Tuning a Three-Helix Face: Worked Mutations in a Minibinder Against Pyridoxamine 5-Phosphate Oxidase

The target is pyridoxamine 5-phosphate oxidase from Actinomycetes, possibly one domain of the full protein. Enzymes of this name make pyridoxal 5-phosphate, the active form of vitamin B6. Every structure and every ranking below is computed; nothing here has been measured in an assay.

Target sequence: MALTLQERQEFLAQPHIGALAVAVGSDRAPLNVPIWYQYSPGGELWVTTGAESRKVRALEGAGRFSLMVQTVEPRVRYVTAEGAVLRIEPATEAMLHEMAARYLPADKVEPYLKFAESLGPQVAVFMRPEQWLSADMGAA

The site combines a greasy surface with a charged rim. Target residues I17, P34 and W36 lie beside Y103, and a helix presents K108, P111, Y112, F115, A116 and L119. At one edge sit T48, T49, S53, R54 and K55, the last two positively charged.

The binder is an 80-residue minibinder, and its starting sequence is the first template.

Starting binder: QATLKEVFGIIFDAILDFKKKHGDDPNFFSKAAAYAAKALLKKLPGLSKEQAQQAVIYFFSNFFDDEEDIEEILEALKKV

Co-folded model of the target and the binder:
């Protein structure tokens, strides 16, 4: 069964591994890679990644992306959100902290942020979901 | 049973541990990936090799999406 809007938003608000899909040209399949993301119901979806990554170059060129998340336990479900890139900004310390806190235990967040400084500059890419696809296929 | 945070915490601890001795290695990330997968299997013996490899890929794919870097990580993980 398809999820309601509230169910889609609440599912996306929980931390999952996102599957980012972004077009890279008419002669290639989309770039499709795992990514960490942040989302609050009714708000913008955003990702952080290296400023010089293939992801960012593709996002700049396409101006749109989709992100799918799924579970197989306790229920088999997925949600895809798709929309235009609203903006690409340098990632602030607050954004990076928020993302790390979503995916790492609290005591690992500050050490992770220090480690991440060595990986080069990061950007945040923002989208407001415009189109949705979802299914709930039941308890696993 | 292990949560995403628990899994990623173990991976990150392993990366920091590996960095103490090998931080200047030109192949640091691929070797750290293999080291982290071994740490996961040791600390969470209920994980399959494939699950540990997948978790490490999910952690490193957040930083790297160059095909050559990902292939090096995958190759190192196969030896785990």
């Amino acid at each position: 069964m398809a999820l309601t809007l509230q169910e889609r938003q609440e599912f996306l608000a929980q931390p999952h591994i996102g599957a980012l899909a972004v077009a890279v040209g008419s002669d290639r399949a989309p770039l499709n890679v795992p990514i960490w993301y942040q989302y609050s119901p009714g708000g913008e979806l955003w990702v952080t990644t290296g400023a010089e990554s293939r992801k960012v170059r593709a996002l700049e060129g396409a101006g749109r992306f989709s992100l799918m998340v799924q579970t197989v336990e306790p229920r088999v479900r997925y949600v895809t959100a798709e929309g235009a890139v609203l903006r690409i900004e340098p990632a602030t310390e607050a954004m990076l902290h928020e993302m790390a806190a979503r995916y790492l235990p609290a005591d690992k967040v500050e050490p992770y942020l220090k480690f991440a400084e060595s990986l080069g500059p990061q950007v945040a890419v923002f989208m407001r979901p415009e189109q949705w696809l979802s299914a709930d296929m039941g308890a696993a | 049973q292990a949560t995403l945070k628990e899994v990623f915490g173990i991976i990150f601890d392993a990366i920091l541990d590996f960095k103490k001795k090998h931080g200047d290695d030109p192949n640091f990330f691929s070797k750290a990936a293999a080291y982290a997968a071994k740490a996961l299997l040791k600390k969470l013996p209920g994980l399959s090799k494939e699950q540990a490899q997948q978790a490490v890929i999910y952690f490193f794919s957040n930083f790297f999406d160059d095909e050559e870097d990902i292939e090096e990580i995958l190759e190192a993980l196969k030896k785990v």

In the starting model, binder helix 1 lays L4, F8 and F12 along the greasy surface, with K5 near target A101 and D13 paired with target K108. Helix 3 adds Y58, F59, N62 and F63, and D65, in the loop after it, reaches target K55. Each mutant below carries two mutations and is compared with the current template.

1. The first mutant carries S61->L and D65->E. What this pair does to binding, relative to the template, is predicted to be a reduction, so the template stands. S61, on helix 3, touches target P34 and hydrogen-bonds through its own backbone to K55; L61 keeps only the P34 contact. D65 pairs with K55 and hydrogen-bonds to the backbone of R54 and K55. E65 keeps the salt bridge but loses those hydrogen bonds. The thinner hydrogen bonding may contribute, though the two mutations are not separated.

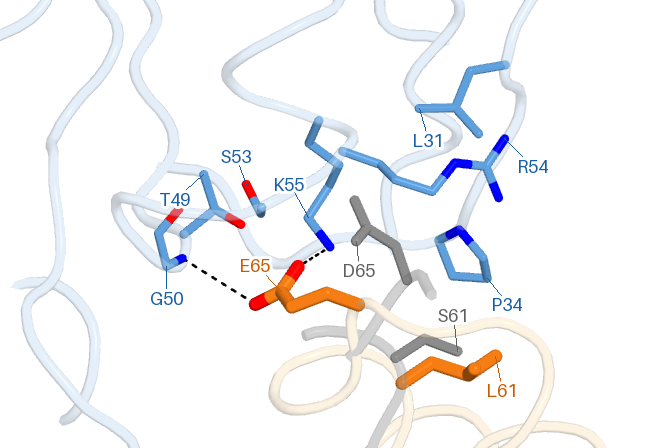
S61->L and D65->E near target P34, S53, R54 and K55, with the old side chains gray, the new ones orange and the target's residues blue. These views use one predicted model apiece and draw its polar contacts as dashes; the discussion ignores those that don't recur across predictions.

2. The next mutant combines F8->R with N62->D. If both are introduced into the binder, binding to the target is predicted to weaken, and the template is kept. F8, on helix 1, sits against target I17, W36 and Y103; R8 retains only Y103, adding a hydrogen bond to its backbone. On helix 3, N62 hydrogen-bonds to the backbone of W36, whereas D62 makes only marginal contacts. L4 also loses I17 and Y103. A plausible reason is that a charged arginine suits this greasy patch less well than an aromatic ring, but N62->D may share the blame.

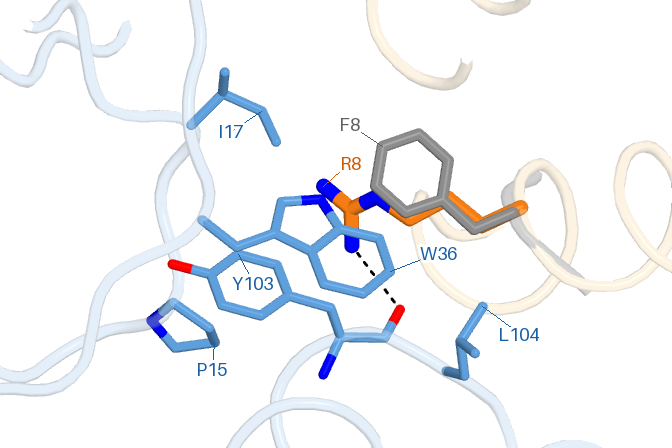
F8->R beside target I17, W36 and Y103.

3. Here the mutations are L4->I and F12->L, both on helix 1. Once this mutant is considered, binding is expected to stay level with the template, which is retained. I4 keeps L4's contacts with target I17 and Y103. F12 lies on K108, P111, Y112 and F115; L12 keeps all but F115, while nearby L16 picks that residue up. Both replacements remain hydrophobic, which probably explains the tolerance.

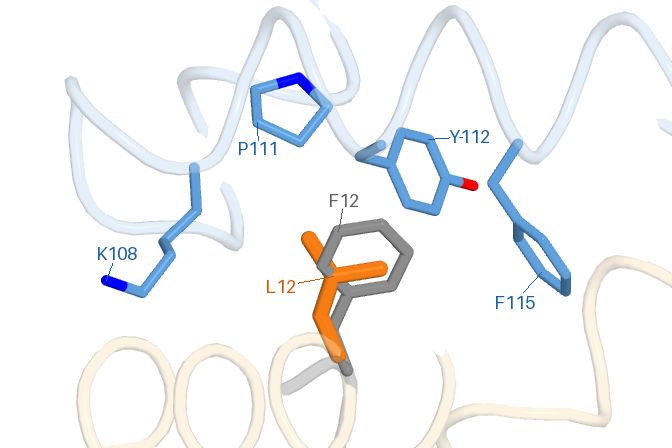
F12->L over target K108, P111, Y112 and F115.

4. This mutant pairs N62->Q with F63->L, neighbors on helix 3. After these mutations, the binder is predicted to show a gain in affinity over the template, and both are carried forward. N62 hydrogen-bonds to the backbone of target W36. The longer Q62 keeps that bond and adds others to T48, to both its backbone and its side chain. L63 holds the same two partners as F63, Y112 and L119. The added hydrogen bonds are a likely source of the gain, but the pair does not isolate either mutation.

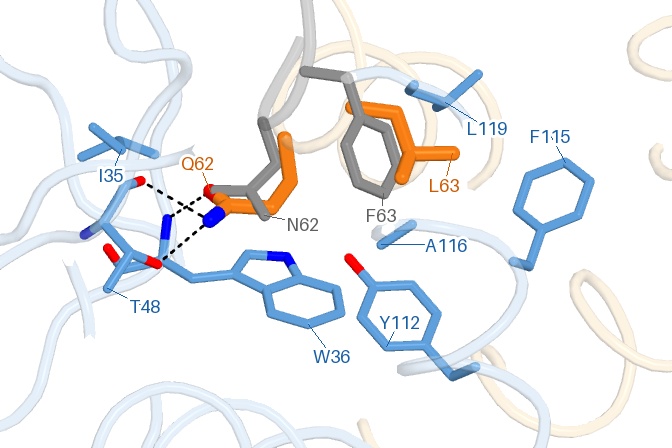
N62->Q and F63->L among target W36, T48, Y112 and L119.

5. On the new template come L16->M, on helix 1, and Y58->E, on helix 3. In silico, this mutant's affinity is on par with the template's, and neither mutation is adopted. L16 only grazes target P111 and F115, whereas M16 settles against F115. Y58 rests on I17 and P34; E58 keeps I17 alone. A gain at one position may offset a loss at the other, but the result cannot show this.

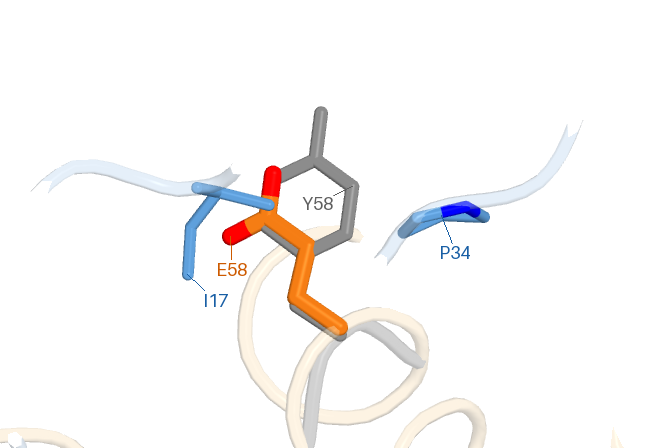
Y58->E at target I17 and P34.

6. Y58->E returns, now alongside D65->G. The likely effect is that predicted binding gets neither stronger nor weaker, so the template is unchanged. This time E58 keeps both I17 and P34. In the current template D65 hydrogen-bonds to target T49, touches S53 and pairs with K55. G65 has no side chain to do any of this, yet its backbone hydrogen-bonds to K55. That substitute bond may soften the loss of the charge pair.

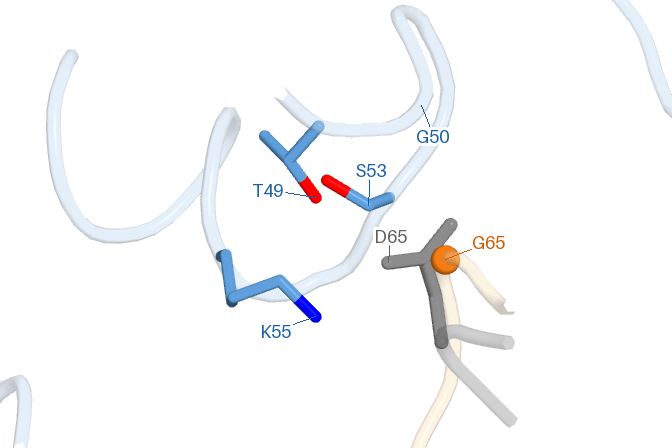
D65->G near target T49, S53 and K55.

7. Two aromatic positions on helix 1 change together: F8->Y and F12->I. What this mutant does to binding, relative to the template, is predicted to be essentially nothing, and the template remains. Y8 keeps F8's contacts with target I17, W36 and Y103. I12 gives up P111 and F115 but holds Y112 and gains K108, while L16 moves onto P111 and F115. Tyrosine probably passes because it preserves the aromatic ring, and isoleucine because it stays hydrophobic.

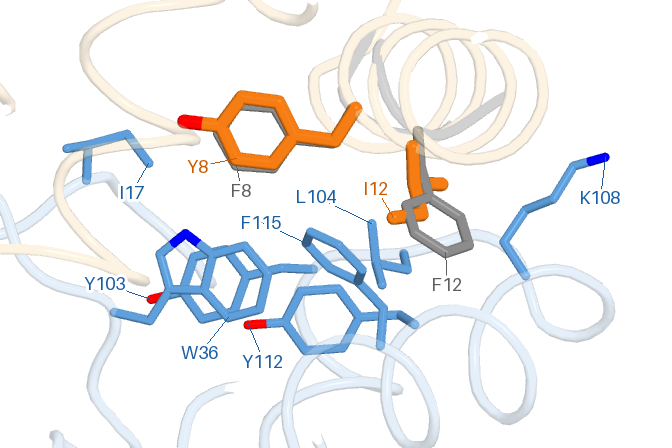
F8->Y and F12->I, with target W36, Y103, K108 and Y112 among the residues shown.

8. This mutant places tyrosine at two helix 1 positions, K5->Y and G9->Y. If both are introduced, binding is predicted to weaken by a large margin; the template stays. The side chain of K5 hydrogen-bonds to the backbone of target A101 and lies along R102, Y103 and L104. Y5 bonds to the backbone of R102 instead and loses L104. G9 only skims L104, P105 and K108, while Y9 presses on P105 and K108. Extra contact therefore brings no predicted benefit, perhaps because there is little room for a bulky side chain where glycine sits.

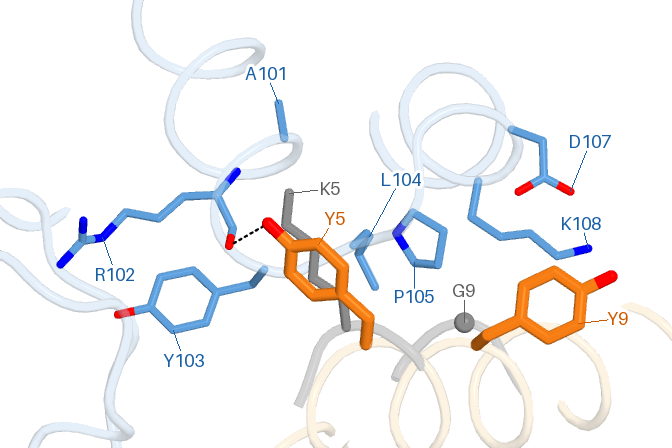
K5->Y and G9->Y along target A101, R102, Y103, P105 and K108.

9. Two acidic residues are replaced, by D13->S and D65->Y. Once this mutant is considered, binding is expected to stay level with the template, which is kept. D13, on helix 1, forms a salt bridge with target K108, and S13 retains a hydrogen bond to it. At position 65 the bridge to K55 disappears, but Y65 spreads over T49, G50, S53 and Q122, and its backbone hydrogen-bonds to K55. These replacement contacts may compensate for the lost charge pairs.

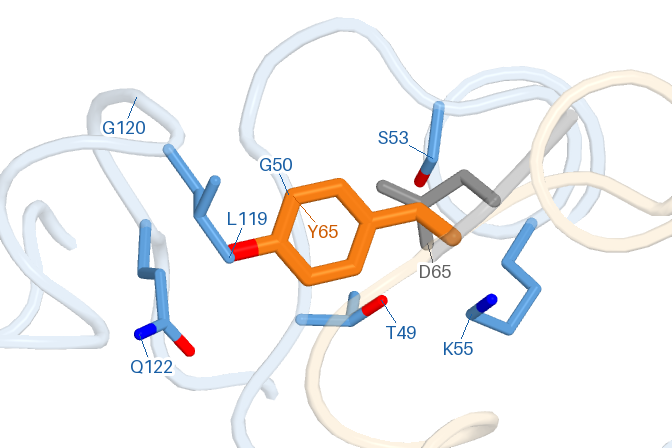
D65->Y near target T49, G50, S53, K55 and Q122.

10. L16->M is tried again, this time with F64->L in the loop after helix 3. After these mutations, the binder is predicted to show a gain in affinity over the template, and both join it. L16 barely meets target P111 and F115, while M16 lies firmly on F115. F64 and L64 both sit at the margin, near K55. L63 also reaches F115 and A116. Better hydrophobic cover of F115 may help, but L16->M was level in its earlier pairing, so F64->L could matter just as much.

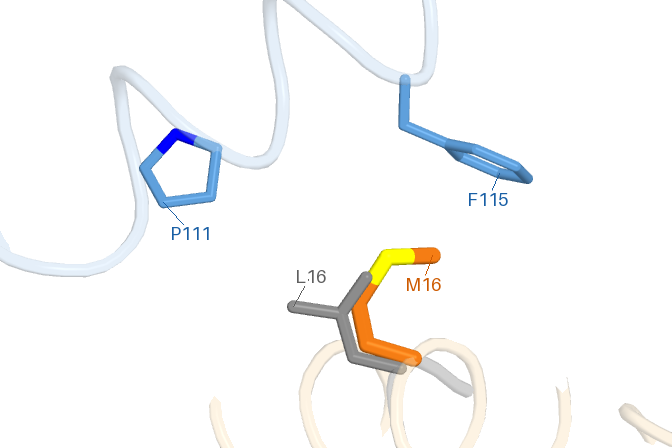
L16->M against target P111 and F115.

11. This mutant restores two starting residues, Q62->N and L63->F. In silico, its affinity declines relative to the template, which is retained. N62 keeps the hydrogen bond to the backbone of target W36 but loses those to T48. F63 holds F115 and L119 yet gives up Y112 and A116. The result agrees with the gain seen when the opposite changes were made together. The lost hydrogen bonds probably count, though the pair still moves as one.

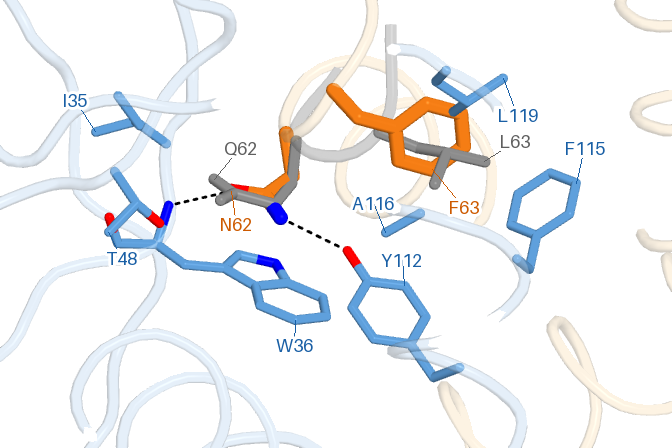
Q62->N and L63->F near target W36, T48, Y112, A116 and L119.

12. Here F28->Q, on helix 2, accompanies Q62->L. The likely effect is that predicted binding gets much weaker, and the template stays. F28 only brushes target F115, and Q28 has no lasting contact. L62 gains P34 and I35 and keeps W36, but it cannot make Q62's side-chain hydrogen bonds to W36 and T48. Losing that polar match is a reasonable explanation, although F28->Q may also do harm.

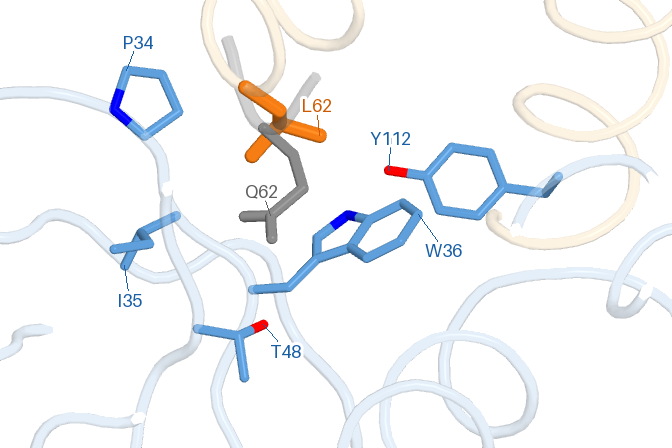
Q62->L near target P34, I35, W36 and T48.

13. Two more residues revert, through M16->L and L63->F. What this mutant does to binding, relative to the template, is predicted to be a reduction, so neither reversion is kept. M16 rests on target F115; L16 merely grazes P111. F63 again loses Y112 and A116 while holding F115 and L119. The shared loss of hydrophobic contact is a likely cause, and it cannot be divided between the two.

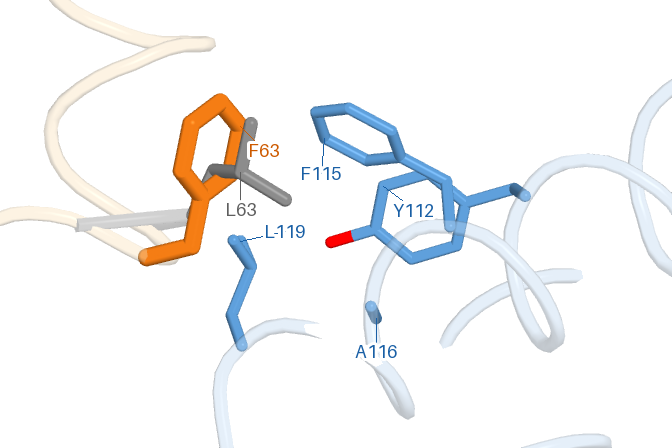
L63->F against target Y112, F115, A116 and L119.

14. K5->Y reappears with Y58->R. If both are introduced, binding is predicted to weaken, and the template is unchanged. Y5 still lies on target R102, Y103, L104 and P105, but K5's hydrogen bond to the backbone of A101 is gone. R58 keeps I17 and drops P34, the same reduced footing that E58 once showed without a predicted penalty. The missing bond at position 5 may therefore matter, though arginine's charge cannot be excluded.

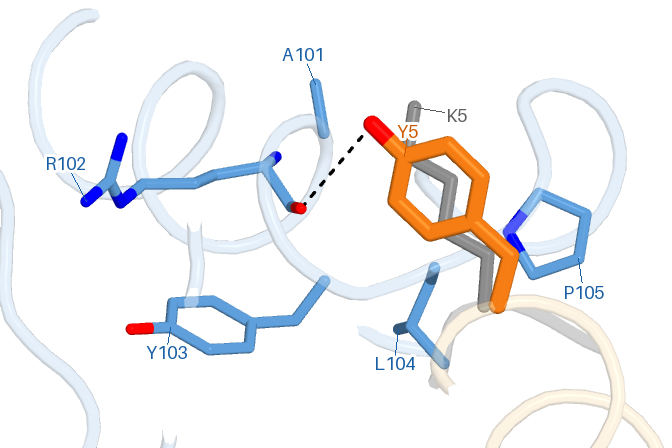
K5->Y along target A101, R102, Y103, L104 and P105.

15. This mutant trims two phenylalanines, by F12->L and F29->L. Once it is considered, binding is expected to decrease relative to the template, which remains. L12 keeps target K108, P111 and Y112 but loses F115. On helix 2, F29 and L29 alike make only slight contact with F115 and L119. Less aromatic cover of F115 may contribute. Yet F12->L was level in an earlier pairing, so the contacts do not settle the cause.

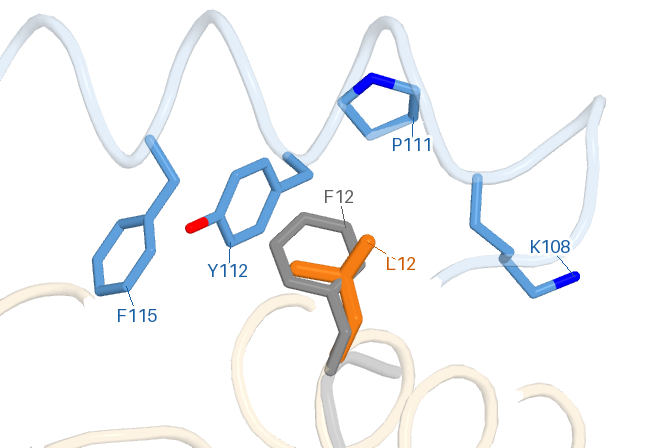
F12->L over target K108, P111, Y112 and F115.

16. G9->L, on helix 1, is combined with F59->Y, on helix 3. After these mutations, the binder is predicted to show a large loss in affinity relative to the template, which is kept. L9 gains firm contact with target P105 and K108, where G9 had only a light touch. Y59 keeps both of F59's partners, W36 and Y112. The contacts alone do not explain so large a drop; bulk at the glycine position is a possible cause, but F59->Y is not cleared.

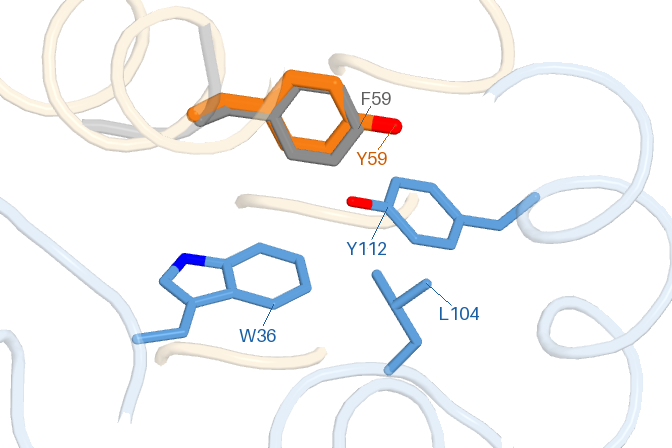
F59->Y between target W36 and Y112.

17. K5->Y is now joined by E67->R, on helix 4. In silico, the affinity declines relative to the template, so the template stands. Y5 again keeps its neighbors but loses the hydrogen bond to the backbone of target A101. E67 forms a salt bridge with R54, whereas R67 only skirts L119. Replacing an acid beside a positively charged target residue with another positive charge is likely unfavorable, and the change at position 5 may add to it.

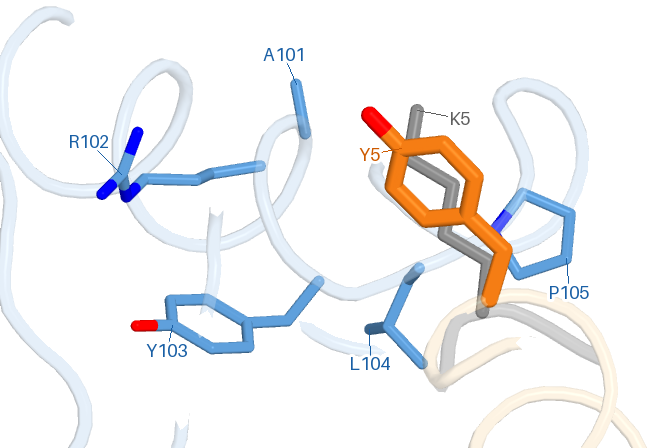
K5->Y near target A101, R102, Y103, L104 and P105.

18. This mutant carries F29->T and L63->R. The likely effect is that predicted binding gets much weaker, and neither mutation is adopted. T29 loses F29's slight contact with target F115 and L119. L63 covers Y112, F115, A116 and L119; R63 keeps only L119 among these, while adding Q122 and hydrogen bonds to the backbone of A116, L119 and G120. A charged side chain probably fits this greasy pocket poorly, even with new hydrogen bonds, though F29->T may contribute.

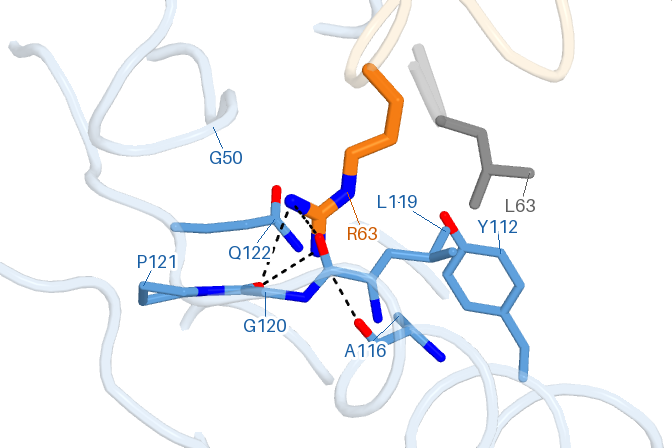
L63->R near target Y112, A116, L119, G120 and Q122.

The template left standing is the overall best: the starting binder with L16->M, N62->Q, F63->L and F64->L. It is predicted to bind far better than the start, and its modelled interface is confident.

Final binder: QATLKEVFGIIFDAIMDFKKKHGDDPNFFSKAAAYAAKALLKKLPGLSKEQAQQAVIYFFSQLLDDEEDIEEILEALKKV

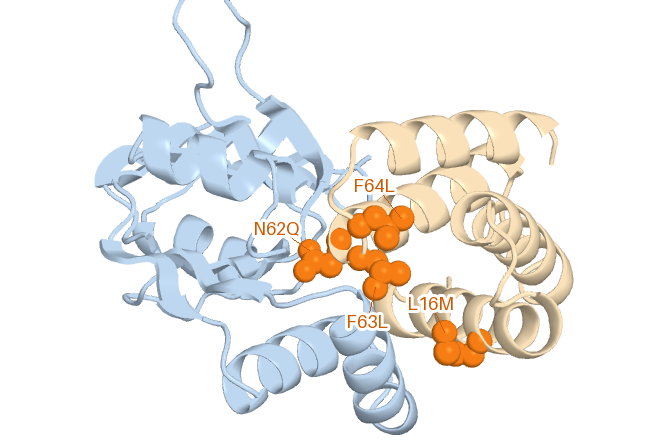
The whole final complex, with the target pale blue, the binder pale orange and the side chains that differ from the start shown as orange spheres.

What does this target want from a binder? The predictions favor a hydrophobic face on helices 1 and 3, flanked by a few well-placed polar groups. Position 8 calls for an aromatic residue against target I17, W36 and Y103: tyrosine is tolerated, while arginine appears only in a weaker pair. Position 12 needs a hydrophobic side chain, with leucine or isoleucine sometimes sufficient. Position 63 favors leucine over phenylalanine in three pairings, and arginine there accompanies a large loss. Methionine at 16 covers F115 well, but its benefit is never isolated from its partners.

Position 62 favors glutamine, whose side chain can hydrogen-bond to both W36 and T48; asparagine, aspartate and leucine all appear in weaker pairs. Lysine at 5 looks worth keeping, since all three pairs with tyrosine lose predicted affinity. Glutamate at 67 suits target R54, though its replacement is tested only alongside K5->Y.

Not every visible contact is essential. The salt bridges from D13 and D65 can be replaced without a predicted loss in some pairs, and Y58->E is level twice. The main things to avoid are charge in the greasy patches and, more tentatively, bulk at G9, since both larger residues tried there accompany large losses. Because every mutant changes two positions, these remain preferences to test one mutation at a time.